A surface that mixes acidic side chains with small hydrophobic ones and exposed backbone poses an awkward chemical problem. A binder has to cover the nonpolar parts closely while offering new partners to the polar groups it shields from water. The target here, 2-aminomuconate deaminase, presents such a site across helices, strands and loops, and the binder is a nanobody.

Target sequence: MSSKKIERLGDDRTGAGGQPLPFAPAVRAGDFVFISGQVAMKENGEIEAGGIESQTRKTMENLINALALADCTLDDIAKVGVWLDDPRDFWTFNRIYASYFPNGGPARSTVRSQIMVDAKVEIDAVVYKPLDQS

Starting nanobody: QVQLVESGGALVQPGGSLRLSCAASGFTFSSYFMRWYRQAPGKEREWVATISDGNGEKAYEDSVKGRFTISRDDARNTVYLQMNSLKPEDTAVYYCAKNNQRSSGPRENYSWGQGTQVTVSS

In silico complex, binder last:
């Protein structure tokens, strides 16, 4: 087997203010893809206004966008991690989140935690998507 | 050999609509995600929309959500971009693209079409 390398996936764009980000939106290692934590950040660098409903939807949209970098969809996710800032948002978050997985979702860990930016939720993912199976 | 040929670019007024097409050949079209990018003069090529294989999940850049719709016809090996409510900021050459390998960075291993010019101006 030839050398397998970790491949960083994403646009060559920098973060707000032109600064390079110290992480990729997605990284492929063989059959697995690792998606960096997504928050409800808009392309202008601002966090989506509103409460947990709007921020969950924007976070899931950002997750879908990151998955598309590796030719993956939500159905390819094996595991998600979820960080919620306010435990009172848990069931509202679950309701919106569940709408993206009508046939059941991946394995999940959910914990209460402050987010490193001013966001109500952060979600990452581990994907299983074997290459060249045909 | 992979070929992607875009068509449908035109000069339109603000608020107008266009439908872009990309005819594909040289690969198993139904097994690949298809993508639209655009490039305005003096700017880097930027992502617009992606559609998964099997006419599945769609993803869009924020500035086009609600205005643009990506779709595909696997029987005709064609991907489409329906562009509504066009703005001057949408003026660009539009390219369709596919990743040749799923393990590579976005632009490094993409196949690209020649592009079709969309101009939104009064």
């Amino acid at each position: 087997m030839s050398s397998k390398k970790i491949e960083r996936l994403g646009d060559d764009r920098t973060g707000a203010g032109g600064q390079p980000l110290p992480f990729a939106p997605a990284v492929r290692a063989g059959d697995f893809v690792f998606i960096s934590g997504q928050v409800a950040m808009k392309e202008n660098g601002e966090i989506e206004a509103g409460g947990i409903e709007s921020q969950t939807r924007k976070t899931m949209e950002n997750l879908i966008n990151a998955l598309a970098l590796a030719d993956c969809t939500l159905d390819d996710i094996a595991k998600v991690g979820v960080w919620l800032d306010d435990p009172r948002d848990f069931w509202t978050f679950n309701r919106i989140y569940a709408s993206y997985f009508p046939n059941g979702g991946p394995a999940r860990s959910t914990v209460r935690s402050q987010i490193m930016v001013d966001a109500k939720v952060e979600i990452d993912a581990v994907v299983y998507k074997p290459l060249d199976q045909s | 050999q992979v070929q992607l040929v875009e068509s449908g670019g035109a000069l339109v007024q603000p608020g107008g609509s266009l439908r872009l097409s990309c005819a594909a050949s040289g690969f198993t079209f139904s097994s690949y995600f298809m993508r639209w990018y655009r490039q305005a003069p003096g700017k880097e090529r930027e992502w617009v929309a992606t559609i998964s294989d099997g006419n599945g999940e769609k993803a869009y850049e924020d500035s086009v959500k609600g205005r643009f719709t990506i779709s595909r016809d696997d029987a005709r090996n064609t991907v489409y971009l329906q562009m509504n409510s066009l703005k001057p900021e949408d003026t660009a050459v539009y390219y369709c693209a596919k990743n040749n390998q799923r393990s590579s960075g976005p632009r490094e291993n993409y196949s690209w079409g020649q592009g079709t010019q969309v101009t939104v101006s009064s």

All structures and binding effects described here are computed predictions, and none is an experimental measurement. Residues are numbered sequentially along each chain, without an antibody numbering scheme. Each variant is compared with the template, meaning the best design up to that point.

The first variant has tyrosine in place of Phe33, in the binding loop CDR1, and glutamine in place of Pro106, in CDR3. The modelled interface deteriorates sharply. In the template, Phe33 rests against the target's Asp71, Cys72 and Thr73, and Pro106 against its Leu9. Both swaps add polar groups at these contacts, and the variant cannot be placed reliably on the target. This pair alone cannot show which swap is responsible.

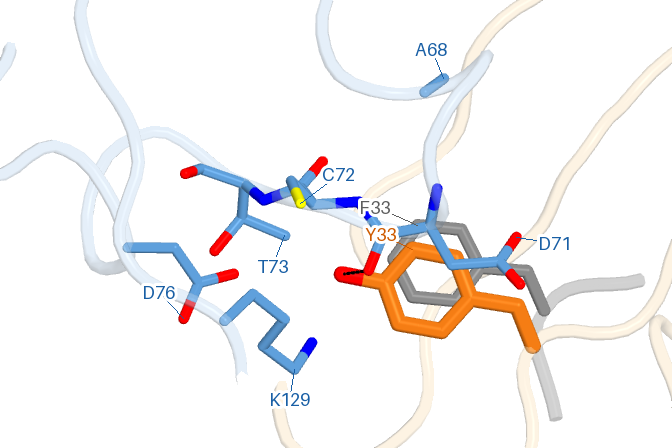
Tyrosine (orange) in place of Phe33 (gray), with target residues including Asp71, Cys72 and Thr73 in blue. Here and below, any dashes link polar atoms that lie close in one sampled model; the text goes by what most predictions agree on, which may be fewer bonds.

With leucine in place of Ser52, in CDR2, the modelled interface deteriorates severely. The serine only grazes the target's Thr73, and with leucine no dependable binding arrangement emerges. A light contact need not mean spare room, and the larger, branched side chain may simply not fit.

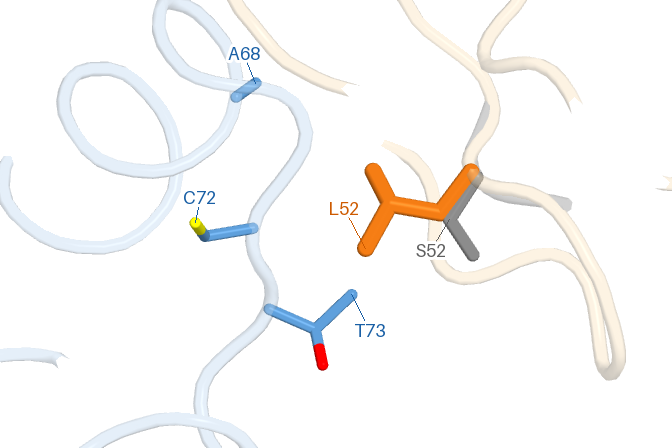
Leucine in place of Ser52, overlaid on the template's pose beside target Ala68, Cys72 and Thr73.

Serine in place of Arg35, in CDR1, together with glycine in place of Glu57, in CDR2, makes the modelled interface deteriorate greatly. Arg35 forms a salt bridge with target Asp71 and a hydrogen bond to the backbone of target Ala68. Glu57 lies against the target's Ile64 and Thr73 and hydrogen-bonds to the backbone of its Leu74. The variant has no well-defined position, plausibly because the short replacements cannot reach these partners, though the cost of each swap is unknown.

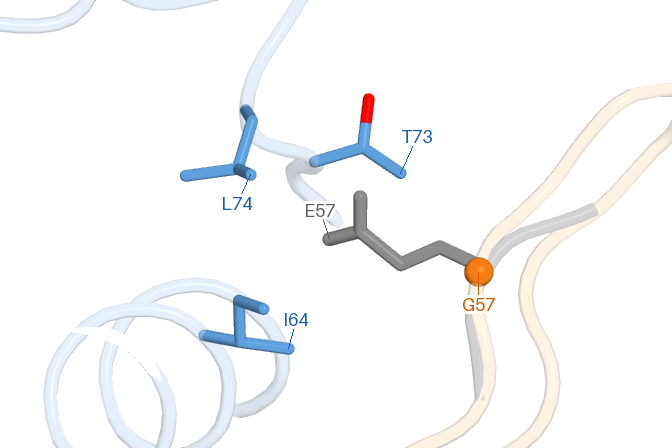
Glycine in place of Glu57, overlaid on the template's pose near target Ile64, Thr73 and Leu74.

Histidine in place of Glu57 is the only swap in the next variant, and the modelled interface deteriorates. Glutamate's contacts with target Ile64, Thr73 and Leu74 give way to an uncertain placement. Perhaps the imidazole ring cannot reproduce the hydrogen bond to the Leu74 backbone and offers nothing in exchange.

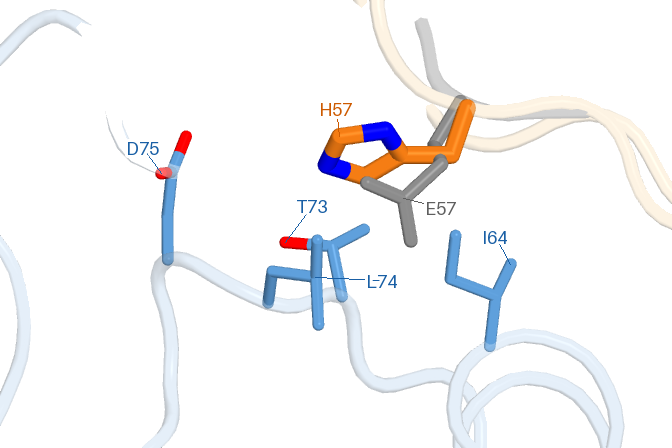
Histidine in place of Glu57, with target Ile64, Thr73, Leu74 and Asp75.

With phenylalanine in place of Gly105, in CDR3, the modelled interface improves greatly. Glycine has no consistent contact with the target, whereas the new ring lies on target Leu9, a pairing that can bury nonpolar surface on both sides. Nearby, the binder's Asn99 gains a hydrogen bond to target Asp71, and its Ser103 bonds to target Arg28 through backbone and side chain. Replacing a flexible glycine may therefore also settle the loop. This variant becomes the template.

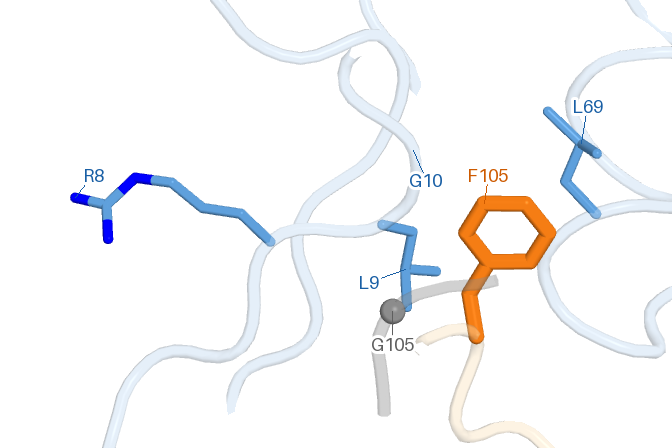
Phenylalanine in place of Gly105, with target Arg8, Leu9, Gly10 and Leu69.

Phenylalanine in place of Asn55, in CDR2, causes the modelled interface to deteriorate steeply. The asparagine hydrogen-bonds to target Asp75, and the variant finds no reliable seat on the target. A phenyl ring cannot supply that bond, and it may also crowd a carboxylate that needs water or a polar partner.

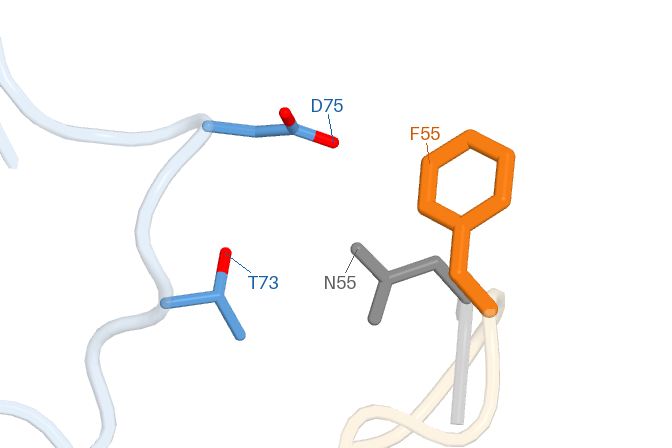
Phenylalanine in place of Asn55, overlaid on the template's pose beside target Thr73 and Asp75.

When threonine stands in place of Ser103, in CDR3, the modelled interface deteriorates. Serine bonds through its backbone to target Arg28 and Asp71, and through its hydroxyl to Arg28. Of these, threonine keeps only the backbone link to Arg28. It does touch target Leu131, and the binder's Arg107 gains a salt bridge with target Asp11, but these do not compensate. The extra methyl group, so near the main chain, probably disturbs the local geometry.

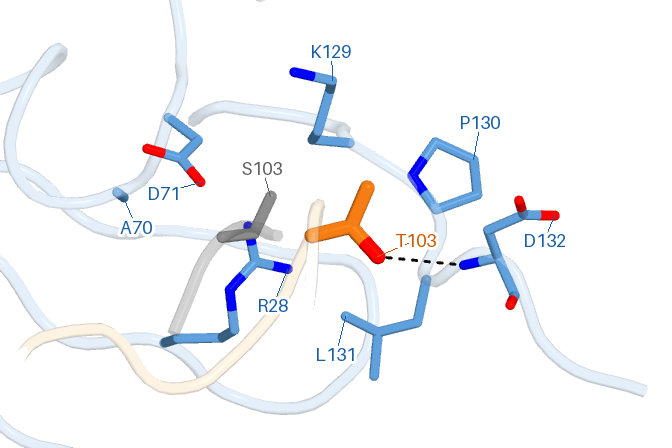
Threonine in place of Ser103, among target residues including Arg28, Asp71 and Leu131.

Another variant combines tyrosine in place of Ala59, in CDR2, with histidine in place of Phe105, and its modelled interface deteriorates. The nanobody sits differently: position 59 moves from target Asn65 to Ile64, and position 105 leaves target Leu9 for Met1. Added bulk at the first position or a more polar ring at the second could drive the shift, and the two cannot be separated here.

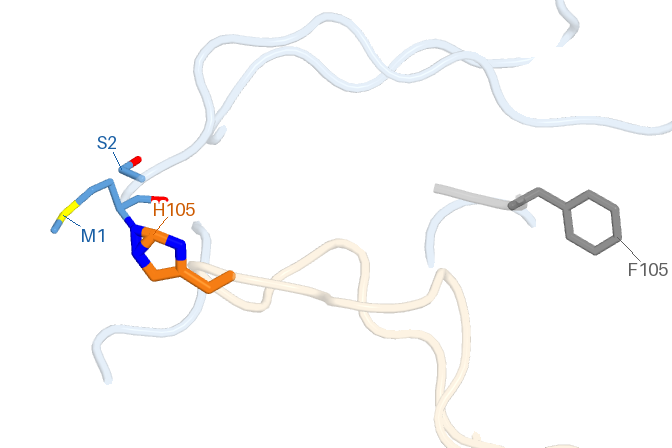
Histidine in place of Phe105 near target Met1 and Ser2, with the template binder overlaid on the variant's pose.

With leucine in place of Phe33, the modelled interface deteriorates drastically. The ring's contacts with target Asp71, Cys72 and Thr73 are exchanged for an ill-defined complex. Leucine is also hydrophobic, so the result suggests that this stretch of target loop needs the broad, flat face of a ring.

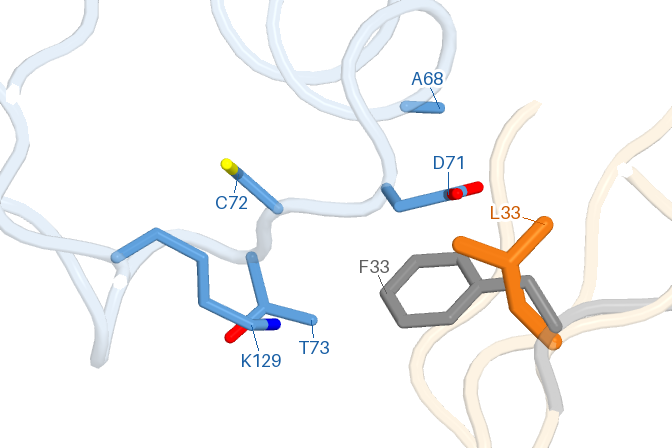
Leucine in place of Phe33, overlaid on the template's pose near target Asp71, Cys72 and Thr73.

Arginine in place of Phe33 makes the modelled interface deteriorate sharply too. A positive charge might seem suited to target Asp71, which the ring touches, but no trustworthy arrangement results. That aspartate already pairs with the binder's Arg35, and target Lys129 is nearby, so another cation may gain little while giving up the ring's fit.

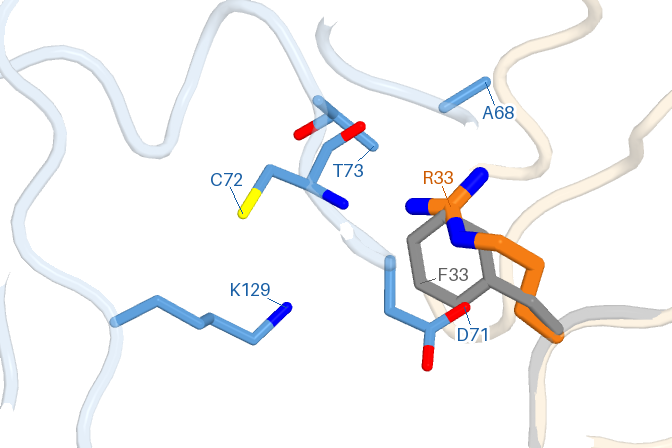
Arginine in place of Phe33, overlaid on the template's pose near target Asp71, Thr73 and Lys129.

Tyrosine in place of Phe33 now comes on its own, and the modelled interface deteriorates severely. Although the aromatic ring that meets target Asp71, Cys72 and Thr73 is retained, the nanobody's placement becomes uncertain. The added hydroxyl is thus enough to do the damage in this template, possibly because it finds neither room nor a hydrogen-bond partner.

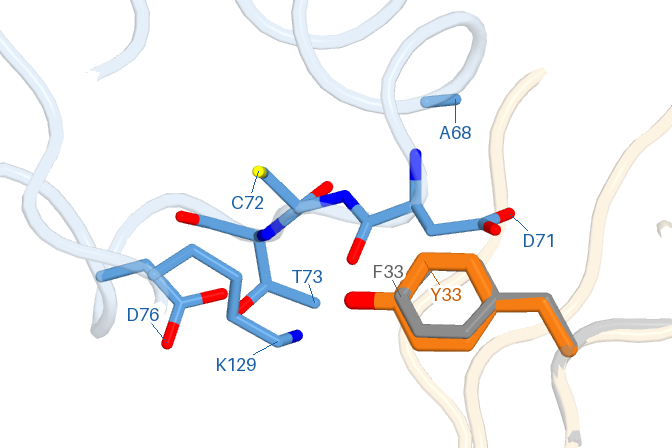
Tyrosine in place of Phe33, overlaid on the template's pose near target Asp71, Cys72, Thr73 and Asp76.

With glycine in place of Ser103 and lysine in place of Ser104, both in CDR3, the modelled interface improves. Glycine gives up the hydroxyl's bond to target Arg28 but keeps the backbone bonds to Arg28 and Asp71. Where Ser104 only skims target Glu7 and Asp71, the longer lysine forms a salt bridge with Glu7 and leans on target Leu131. The backbone of the binder's Phe105 also gains a hydrogen bond to Glu7. Charge pairing is an attractive explanation, but neither swap is tested alone. Both pass into the template.

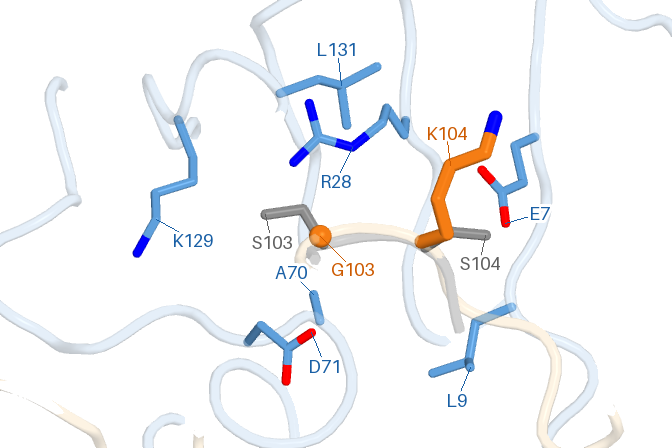
Glycine in place of Ser103 and lysine in place of Ser104, with target residues including Glu7, Arg28, Asp71 and Leu131.

Given serine in place of Pro106, the modelled interface improves. Old and new residues alike just brush target Glu7, so the local contacts do not explain the gain. Elsewhere, the binder's framework residue Trp47 picks up a contact with target Leu69, which may reflect a small adjustment once proline no longer constrains the loop. The serine is carried forward.

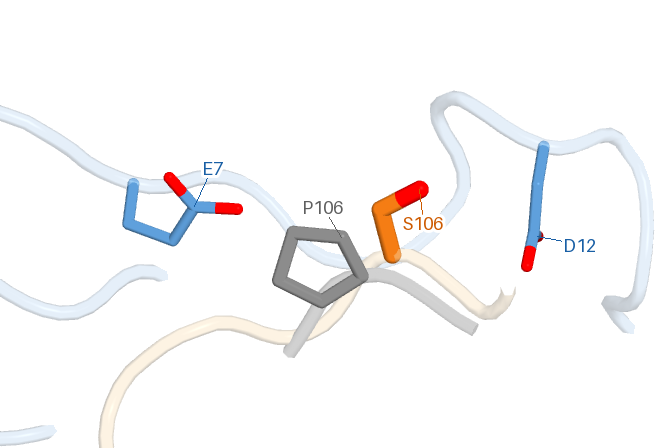
Serine in place of Pro106, with target Glu7 and Asp12.

Tyrosine in place of Glu57, paired with lysine in place of Arg102 in CDR3, leaves the modelled interface essentially unchanged. Tyrosine stays against target Thr73 and Leu74, and trades the Ile64 contact and the Leu74 backbone bond for contact and a hydrogen bond with target Asp75. Lysine loses arginine's salt bridge with target Asp132 and only grazes that region, while the binder's Lys65 no longer lies against target Glu61. Gains and losses may cancel, and the template stays as it is.

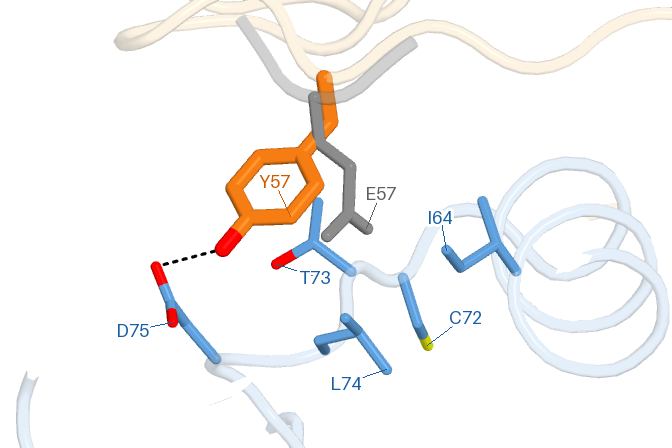
Tyrosine in place of Glu57, with target Ile64, Thr73, Leu74 and Asp75.

With glutamine in place of Glu57, the modelled interface holds about level. Glutamine has nearly the same shape, touches the same target residues, Ile64, Thr73 and Leu74, and keeps the bond to the Leu74 backbone. Reach and hydrogen bonding therefore seem to matter more here than negative charge. The template retains glutamate.

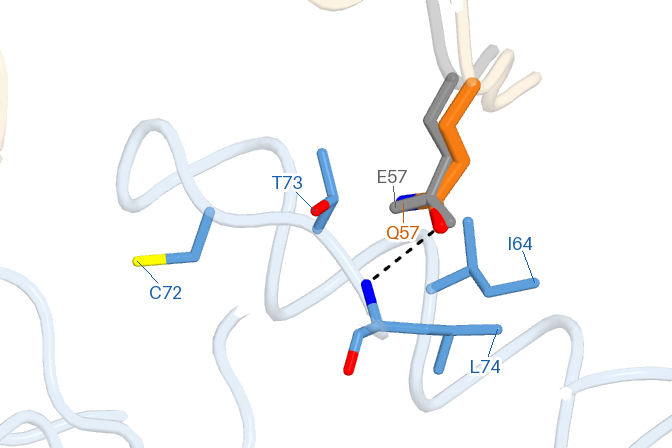
Glutamine in place of Glu57, with target Ile64, Cys72, Thr73 and Leu74.

Isoleucine in place of Phe105 makes no appreciable difference to the modelled interface. In the current template, the ring is surrounded by the target's Glu7, Arg8, Leu9, Ala26, Val27, Arg28 and Ala70. Isoleucine loses the strand residues Ala26 to Arg28 but keeps the others, along with the backbone bond to Glu7. A sizeable hydrophobic side chain appears sufficient, aromatic or not. The swap is not carried forward.

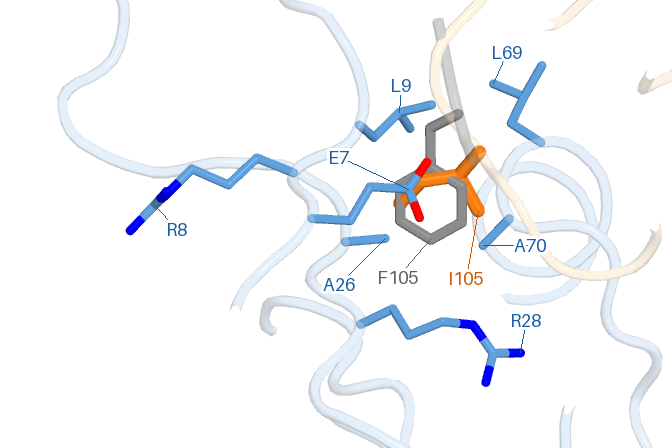
Isoleucine in place of Phe105, among target residues including Glu7, Arg8, Leu9 and Ala70.

The best design overall has glycine in place of Ser103, lysine in place of Ser104, phenylalanine in place of Gly105 and serine in place of Pro106. Its modelled interface is greatly improved over the start and is predicted with confidence.

Final nanobody: QVQLVESGGALVQPGGSLRLSCAASGFTFSSYFMRWYRQAPGKEREWVATISDGNGEKAYEDSVKGRFTISRDDARNTVYLQMNSLKPEDTAVYYCAKNNQRGKFSRENYSWGQGTQVTVSS

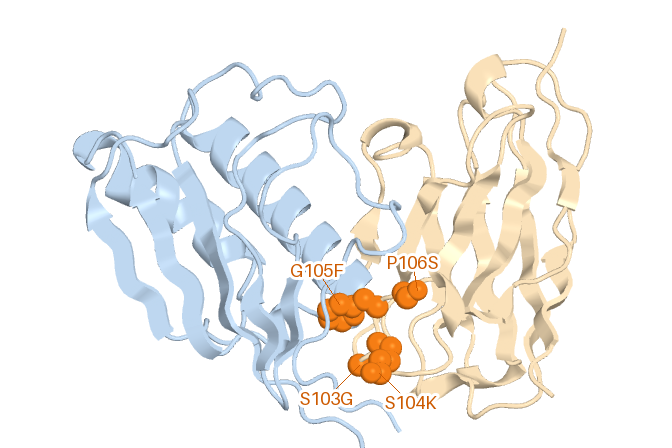
The whole final complex, with the target in pale blue, the binder in pale orange and the side chains that differ from the start as orange spheres.

Against this target, the predictions favor a close fit to the stretch from its Ile64 to its Asp75. On the binder, that means phenylalanine at 33, a small residue such as serine at 52, asparagine at 55 facing target Asp75, and a long hydrogen-bonding side chain, glutamate or glutamine, at 57. Arg35, paired with target Asp71, is best retained, although it is never changed alone. The framework adds Trp47 and salt bridges from Asp62 and Lys65 to the target's Lys58 and Glu61 respectively, but no variant tests these positions.

In CDR3, the predictions favor a substantial hydrophobic residue at 105, phenylalanine or isoleucine, against target Leu9. They also favor glycine at 103 combined with lysine at 104, which reaches target Glu7, and serine over proline at 106. They disfavor tyrosine, leucine or arginine at 33, bulky hydrophobic residues at 52 and 55, histidine at 57, threonine at 103, and a bare glycine at 105.